# Substitutions in a nanobody against a Bacilli molecular chaperone

The target is a molecular chaperone from Bacilli, possibly a single domain of it: MKINITKLGLRKKSAEVKTTVGVVEKAQNLQIQLLKSDAVDFTNDDPLAVLETQKKMVQGLLQFMIDIFKLSDKEVEKIKSTLDFTDFQNFMAYVLFRFQGMSDEDWETVTKQQTEESADPKESN

The starting nanobody, numbered sequentially rather than by an antibody scheme: EVQLVESGGGLVQPGGSLRLSCAASGFDFRFLPMSWVRQAPGKGLEWIGRIAFGDLTVYNPSLESLVTISRDNSKNTLYLQMNSLRAEDTATYYCARPRTILSFFSRDSLAYWGQGTTVTVSS

Co-folded model of the target and the binder:
Amino acid sequence: MKINITKLGLRKKSAEVKTTVGVVEKAQNLQIQLLKSDAVDFTNDDPLAVLETQKKMVQGLLQFMIDIFKLSDKEVEKIKSTLDFTDFQNFMAYVLFRFQGMSDEDWETVTKQQTEESADPKESN
Amino acid sequence: EVQLVESGGGLVQPGGSLRLSCAASGFDFRFLPMSWVRQAPGKGLEWIGRIAFGDLTVYNPSLESLVTISRDNSKNTLYLQMNSLRAEDTATYYCARPRTILSFFSRDSLAYWGQGTTVTVSS
């Protein structure tokens, strides 16, 4: 599977990722953890437990990125020092949706629609 | 414009079953995660579960054995199947959608809500 990695700020602009059973399983586990994060947000949970959950999720996403793109220590150091955290979150959301079978065209459609919605007044509720 | 409309609420007897629907319009339903949330009278919001692309579902552990979330992308409709209903399941049930698929560490992720449908479990 070919993934656009331009947002990482590296020399290469795309990466070929092998969709092995192990890689797909790791991607699915991360997606499940992301979906469960709302349960923590809706319960009046301990703030420390919330922070620990978020920390583990960030560490898991970062390690997954390093593994699937086969990033060198120098590339990892550059990403950690230059990539804004919001851009990291958006990039990993893109990666995980590609593993769910979404195309680059599907992603562009959804992100364009969400940008347009953010410009409009909230009309529900 | 984004619209979410719940239906299928009503009066049921304890031990009964009920299926709620959420009709969605104004967005591409296929790719956005959708949630069910409920509010019992005089109580706070309680998260029931979420369904994402590929019908991947997660549930509140306390409700997991009682509920099933599904959707039909061809009808832009989200479903909540509830079984073995108890008086404590009396609540207003809402479907909700996040503002964006890009934000996944925000407590305010559910930006669009329906009006709700009321379920009353009473003999």

All structures and outcomes here come from comparing computed models, not from measurement.

1. What does R to N at position 99, in the binder's CDR3, do? It leaves predicted binding about the same, so the starting nanobody remains the parent sequence. Arginine only grazes target Q114, E117 and S118, and asparagine still grazes the first two, suggesting that the positive charge contributes little.

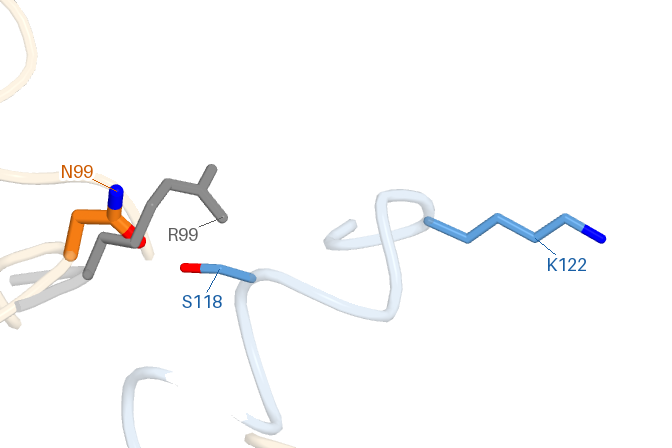
R to N at position 99 near target S118 and K122, with the old side chain gray, the new one orange and target residues blue. Throughout, dashed lines are the polar contacts of just the one model drawn; only those that persist from model to model count as bonds in the text.

2. How about L to Y at position 56, in CDR2? Predicted binding is reduced, and leucine stays. It lies against Q31, I32 and L35 on a target helix, whereas tyrosine keeps only L35. The larger ring probably fits this patch less closely.

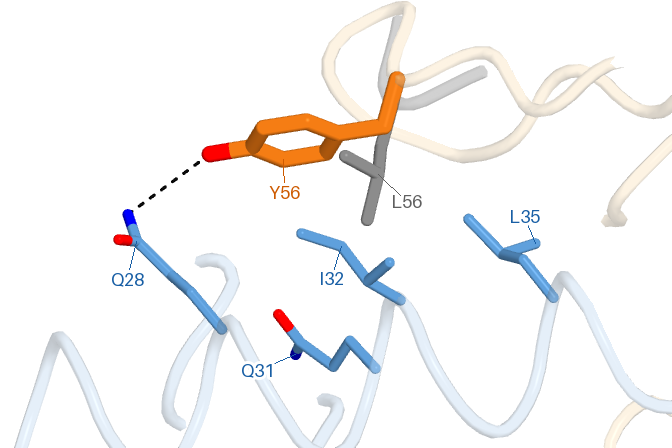
L to Y at position 56, with target Q28, Q31, I32 and L35.

3. What follows from T to Y at position 100, in CDR3? Predicted binding is essentially unchanged, and the substitution is dropped. Both residues rest against target Q114, so the added bulk seems to find no further partner.

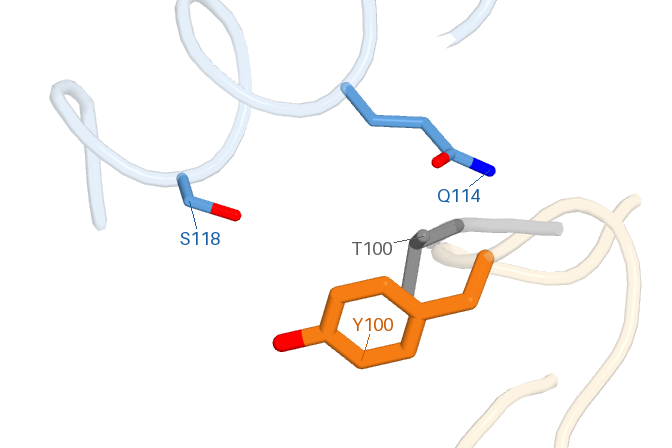
T to Y at position 100, with target Q114 and S118.

4. And R to N at position 50, in CDR2? Predicted binding holds level, and the parent sequence stands. Arginine contacts target L35 and forms a salt bridge with D38, while asparagine hardly reaches either. New contacts from binder F53 to target Q31 and F97 may offset the loss.

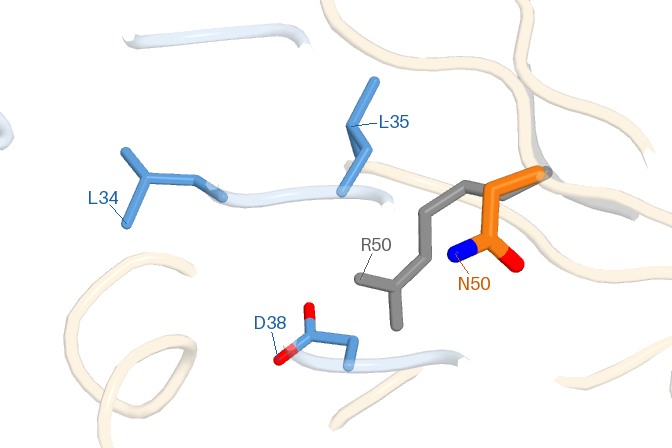
R to N at position 50, with target L34, L35 and D38.

5. What if F to E at position 53, in CDR2, comes with A to T at position 111, in CDR3? The pair reduces predicted binding and is discarded. Glutamate keeps phenylalanine's contact with target Q100 and adds M102. Threonine skims target E123, where alanine has no steady partner. A charge beside nonpolar methionine may be costly, but this round cannot separate the two substitutions.

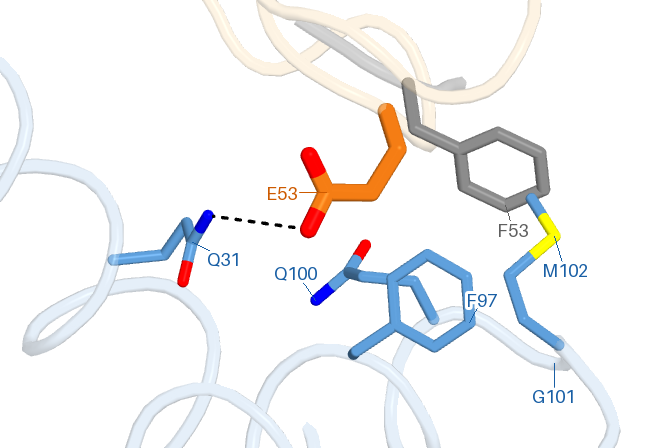
F to E at position 53, with target Q31, F97, Q100, G101 and M102.

6. Where does R to Q at position 97, in CDR3, lead? Predicted binding is reduced, so arginine remains. Neutral glutamine loses the salt bridge to target E117, and the nanobody shifts, gaining some contacts but losing those from its framework V37 and L45 to target F42. The bridge plausibly helps hold the binder's orientation.

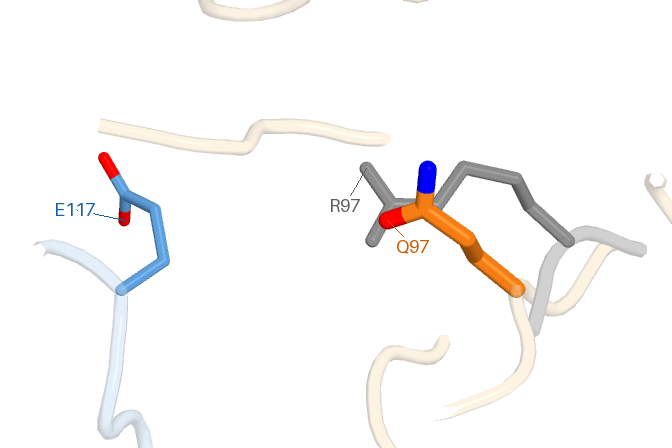
R to Q at position 97, with target E117.

7. What comes of R to M at position 50? There is no appreciable change in predicted binding, and arginine is retained. Methionine preserves the contact with target L35 but cannot pair with D38. With two uncharged replacements tolerated, this salt bridge appears dispensable.

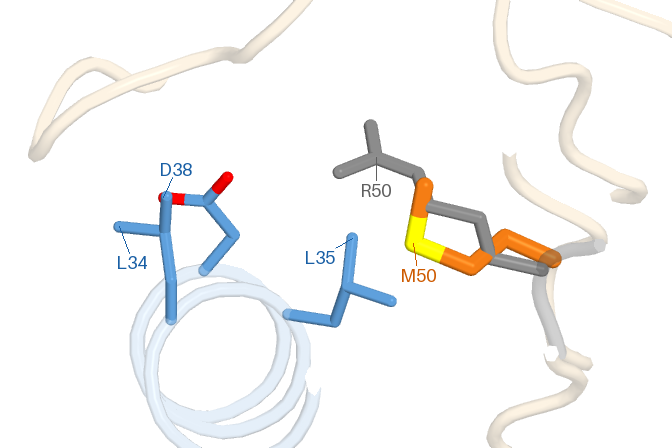
R to M at position 50, with target L34, L35 and D38.

8. How does F to P at position 53 fare? Predicted binding is improved, and proline enters the parent sequence. Phenylalanine presses against target Q100, while proline only brushes Q100 and M102. Elsewhere, binder L32 gains target V110. These contacts do not clearly explain the gain, though proline's rigid ring may favor a suitable loop shape.

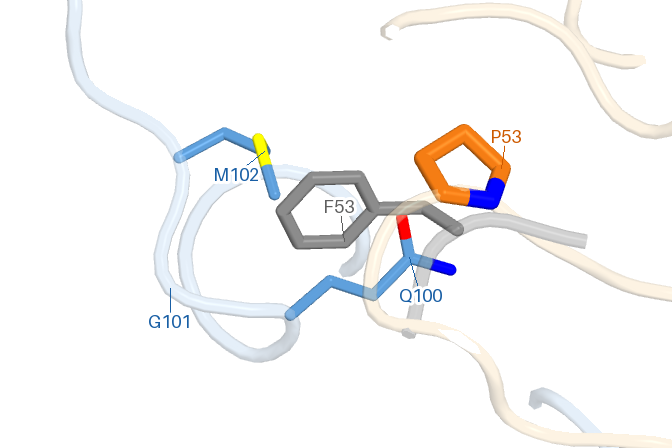
F to P at position 53, with target Q100, G101 and M102.

9. What about F to V at position 105, in CDR3? Predicted binding stays much the same, and phenylalanine is kept. Its ring reaches target Q54, V58 and Q89, but valine reaches only Q89. The extra packing apparently adds little.

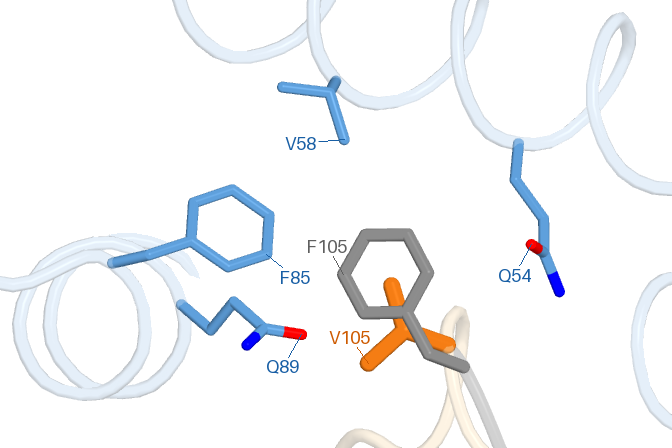
F to V at position 105, with target Q54, V58, F85 and Q89.

10. What happens with V to Y at position 58, in the binder's CDR2? Predicted binding is greatly reduced, and the substitution is rejected. Valine sits against target I32, L35 and K36, and tyrosine loses I32. That loss alone hardly explains so large an effect, but the site may lack room for an aromatic ring.

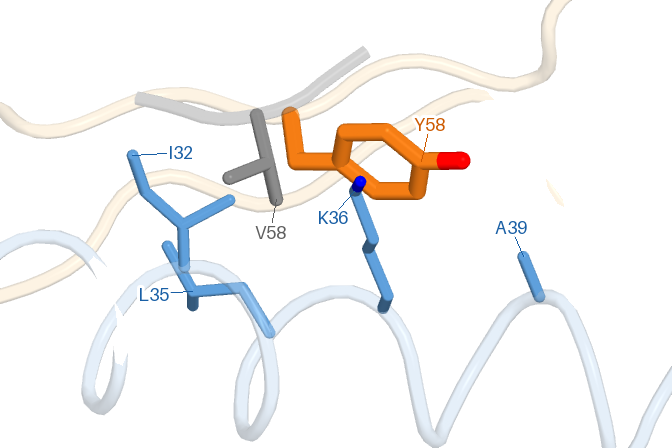
V to Y at position 58, with target I32, L35, K36 and A39.

11. How do F to L at position 104 and D to G at position 108, both in CDR3, act together? They leave predicted binding about unchanged, and neither is carried forward from this round. Leucine keeps target L34 and Q89 while trading L61 for M92 and A93. Glycine lightly touches target D41, whereas aspartate has no steady contact. Both substitutions could be neutral, or their effects could cancel.

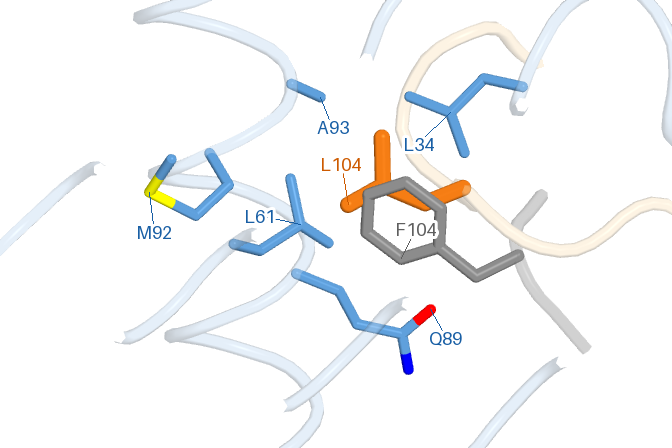
F to L at position 104, with target L34, L61, Q89, M92 and A93.

12. What is the effect of I to L at position 101, in CDR3? Predicted binding is much as before, so isoleucine stays. Both isomers nestle against target F97, W107 and V110, a hydrophobic patch that seems to accept either branching pattern.

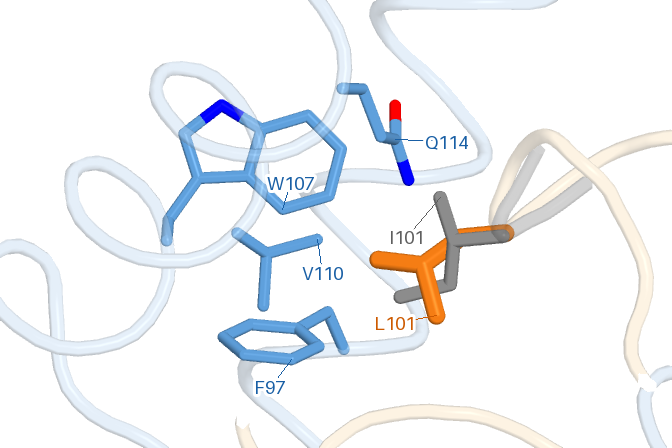
I to L at position 101, with target F97, W107, V110 and Q114.

13. And F to L at position 31, in CDR1? This improves predicted binding and joins P53 in the parent sequence. Leucine keeps target F97, D106, T109 and V110 but gives up M102. Meanwhile, binder R30 gains a salt bridge to target D106, and binder P53 settles against target Q100 and M102. The smaller side chain may let its neighbors approach more closely.

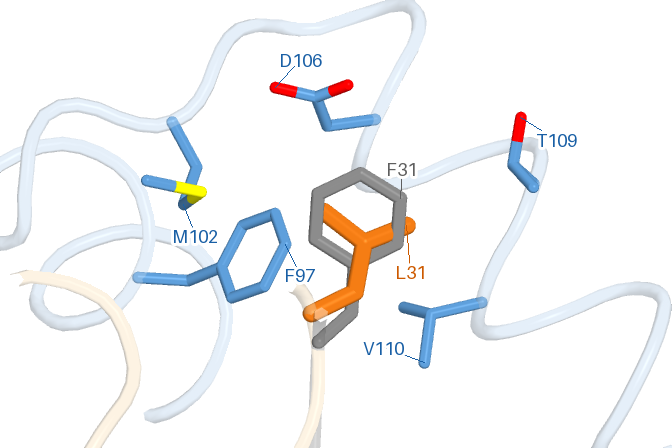
F to L at position 31, with target F97, M102, D106, T109 and V110.

14. What does L to Y at position 110, in CDR3, bring? Predicted binding is reduced, and leucine remains. Both residues contact target D38 and F42, and tyrosine adds a hydrogen bond to D38. However, hydrogen bonds disappear between the binder's I101 backbone and target Q114, and between binder S109 and target D41. Accommodating the ring may disturb the rest of the loop.

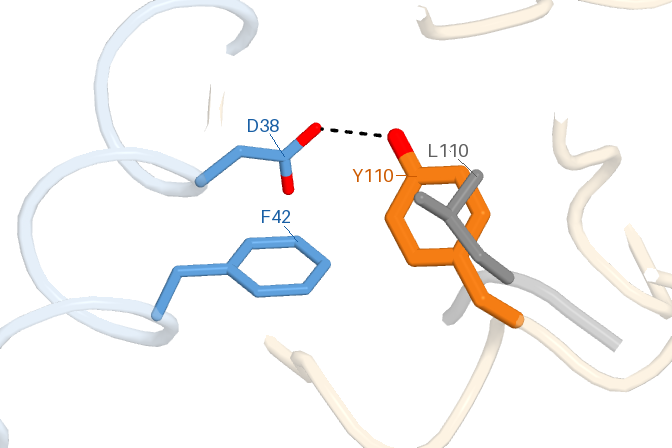
L to Y at position 110, with target D38 and F42.

15. How does T to D at position 100 compare? Predicted binding is effectively level, so the parent sequence keeps threonine. Its hydrogen bond to target Q114 gives way to simple packing by aspartate. New contacts from binder L102 to target N90 and from binder S109 to target D41 may compensate.

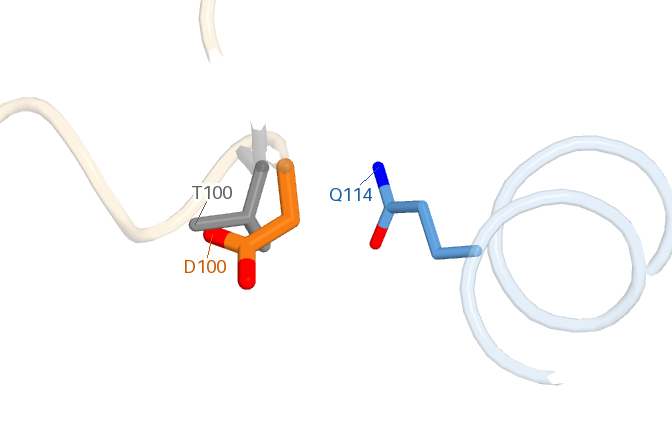
T to D at position 100, with target Q114.

16. What if L to Y at position 32, in CDR1, accompanies F to L at position 104? Predicted binding is improved, and both are kept. Tyrosine retains target V110 and adds Q113, while L104 keeps phenylalanine's contacts, including a backbone hydrogen bond to target Q89. Binder F27 also gains target Q113, and binder L102 makes a backbone hydrogen bond to target N90, though some contacts elsewhere are lost. The new packing suggests a role for tyrosine, but neither substitution is tested alone.

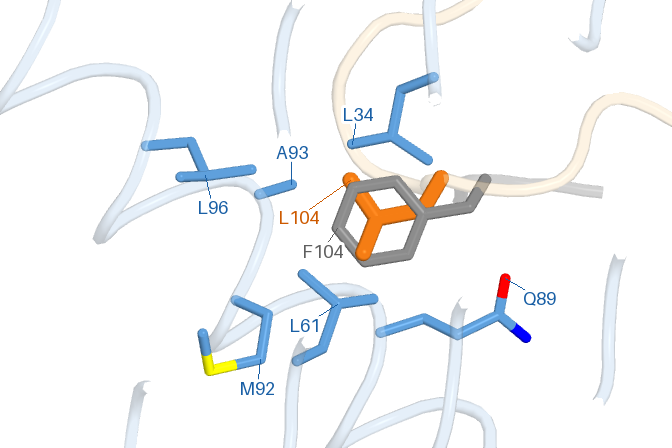
F to L at position 104, with target L34, L61, Q89, M92, A93 and L96.

The best design carries L31, Y32, P53 and L104, with a confidently modelled interface and predicted binding greatly improved over the start: EVQLVESGGGLVQPGGSLRLSCAASGFDFRLYPMSWVRQAPGKGLEWIGRIAPGDLTVYNPSLESLVTISRDNSKNTLYLQMNSLRAEDTATYYCARPRTILSLFSRDSLAYWGQGTTVTVSS

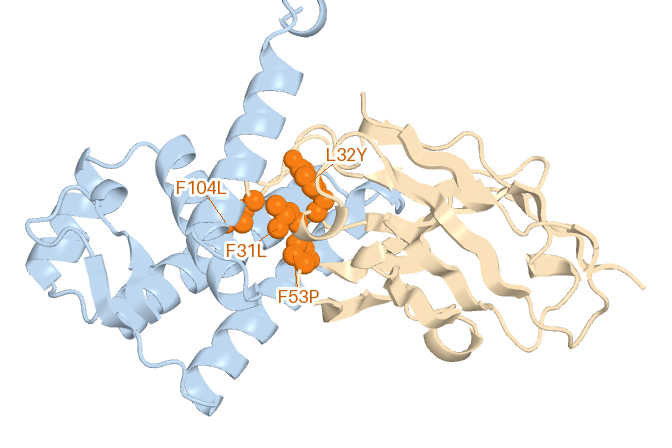
The final complex, with the target pale blue, the binder pale orange and side chains that differ from the start as orange spheres.

What, then, does this target want? The predictions favor closely fitting nonpolar side chains along its helices. Binder L56 and V58 cover target I32 and L35, binder L31 and I101 cover target F97 and V110, and binder L104 meets target L34, L61, M92 and A93. The binder's V37, L45, W47 and L110 gather around target F42.

The models also favor proline at binder position 53, tyrosine at 32 alongside leucine at 104, and arginine at 97 to pair with target E117. Binder positions 50, 99, 100, 101 and 105 tolerate the replacements tried, without predicted gain. The predictions argue against removing the charge at 97, combining E53 with T111, and placing bulky tyrosine at 56, 110 or especially 58.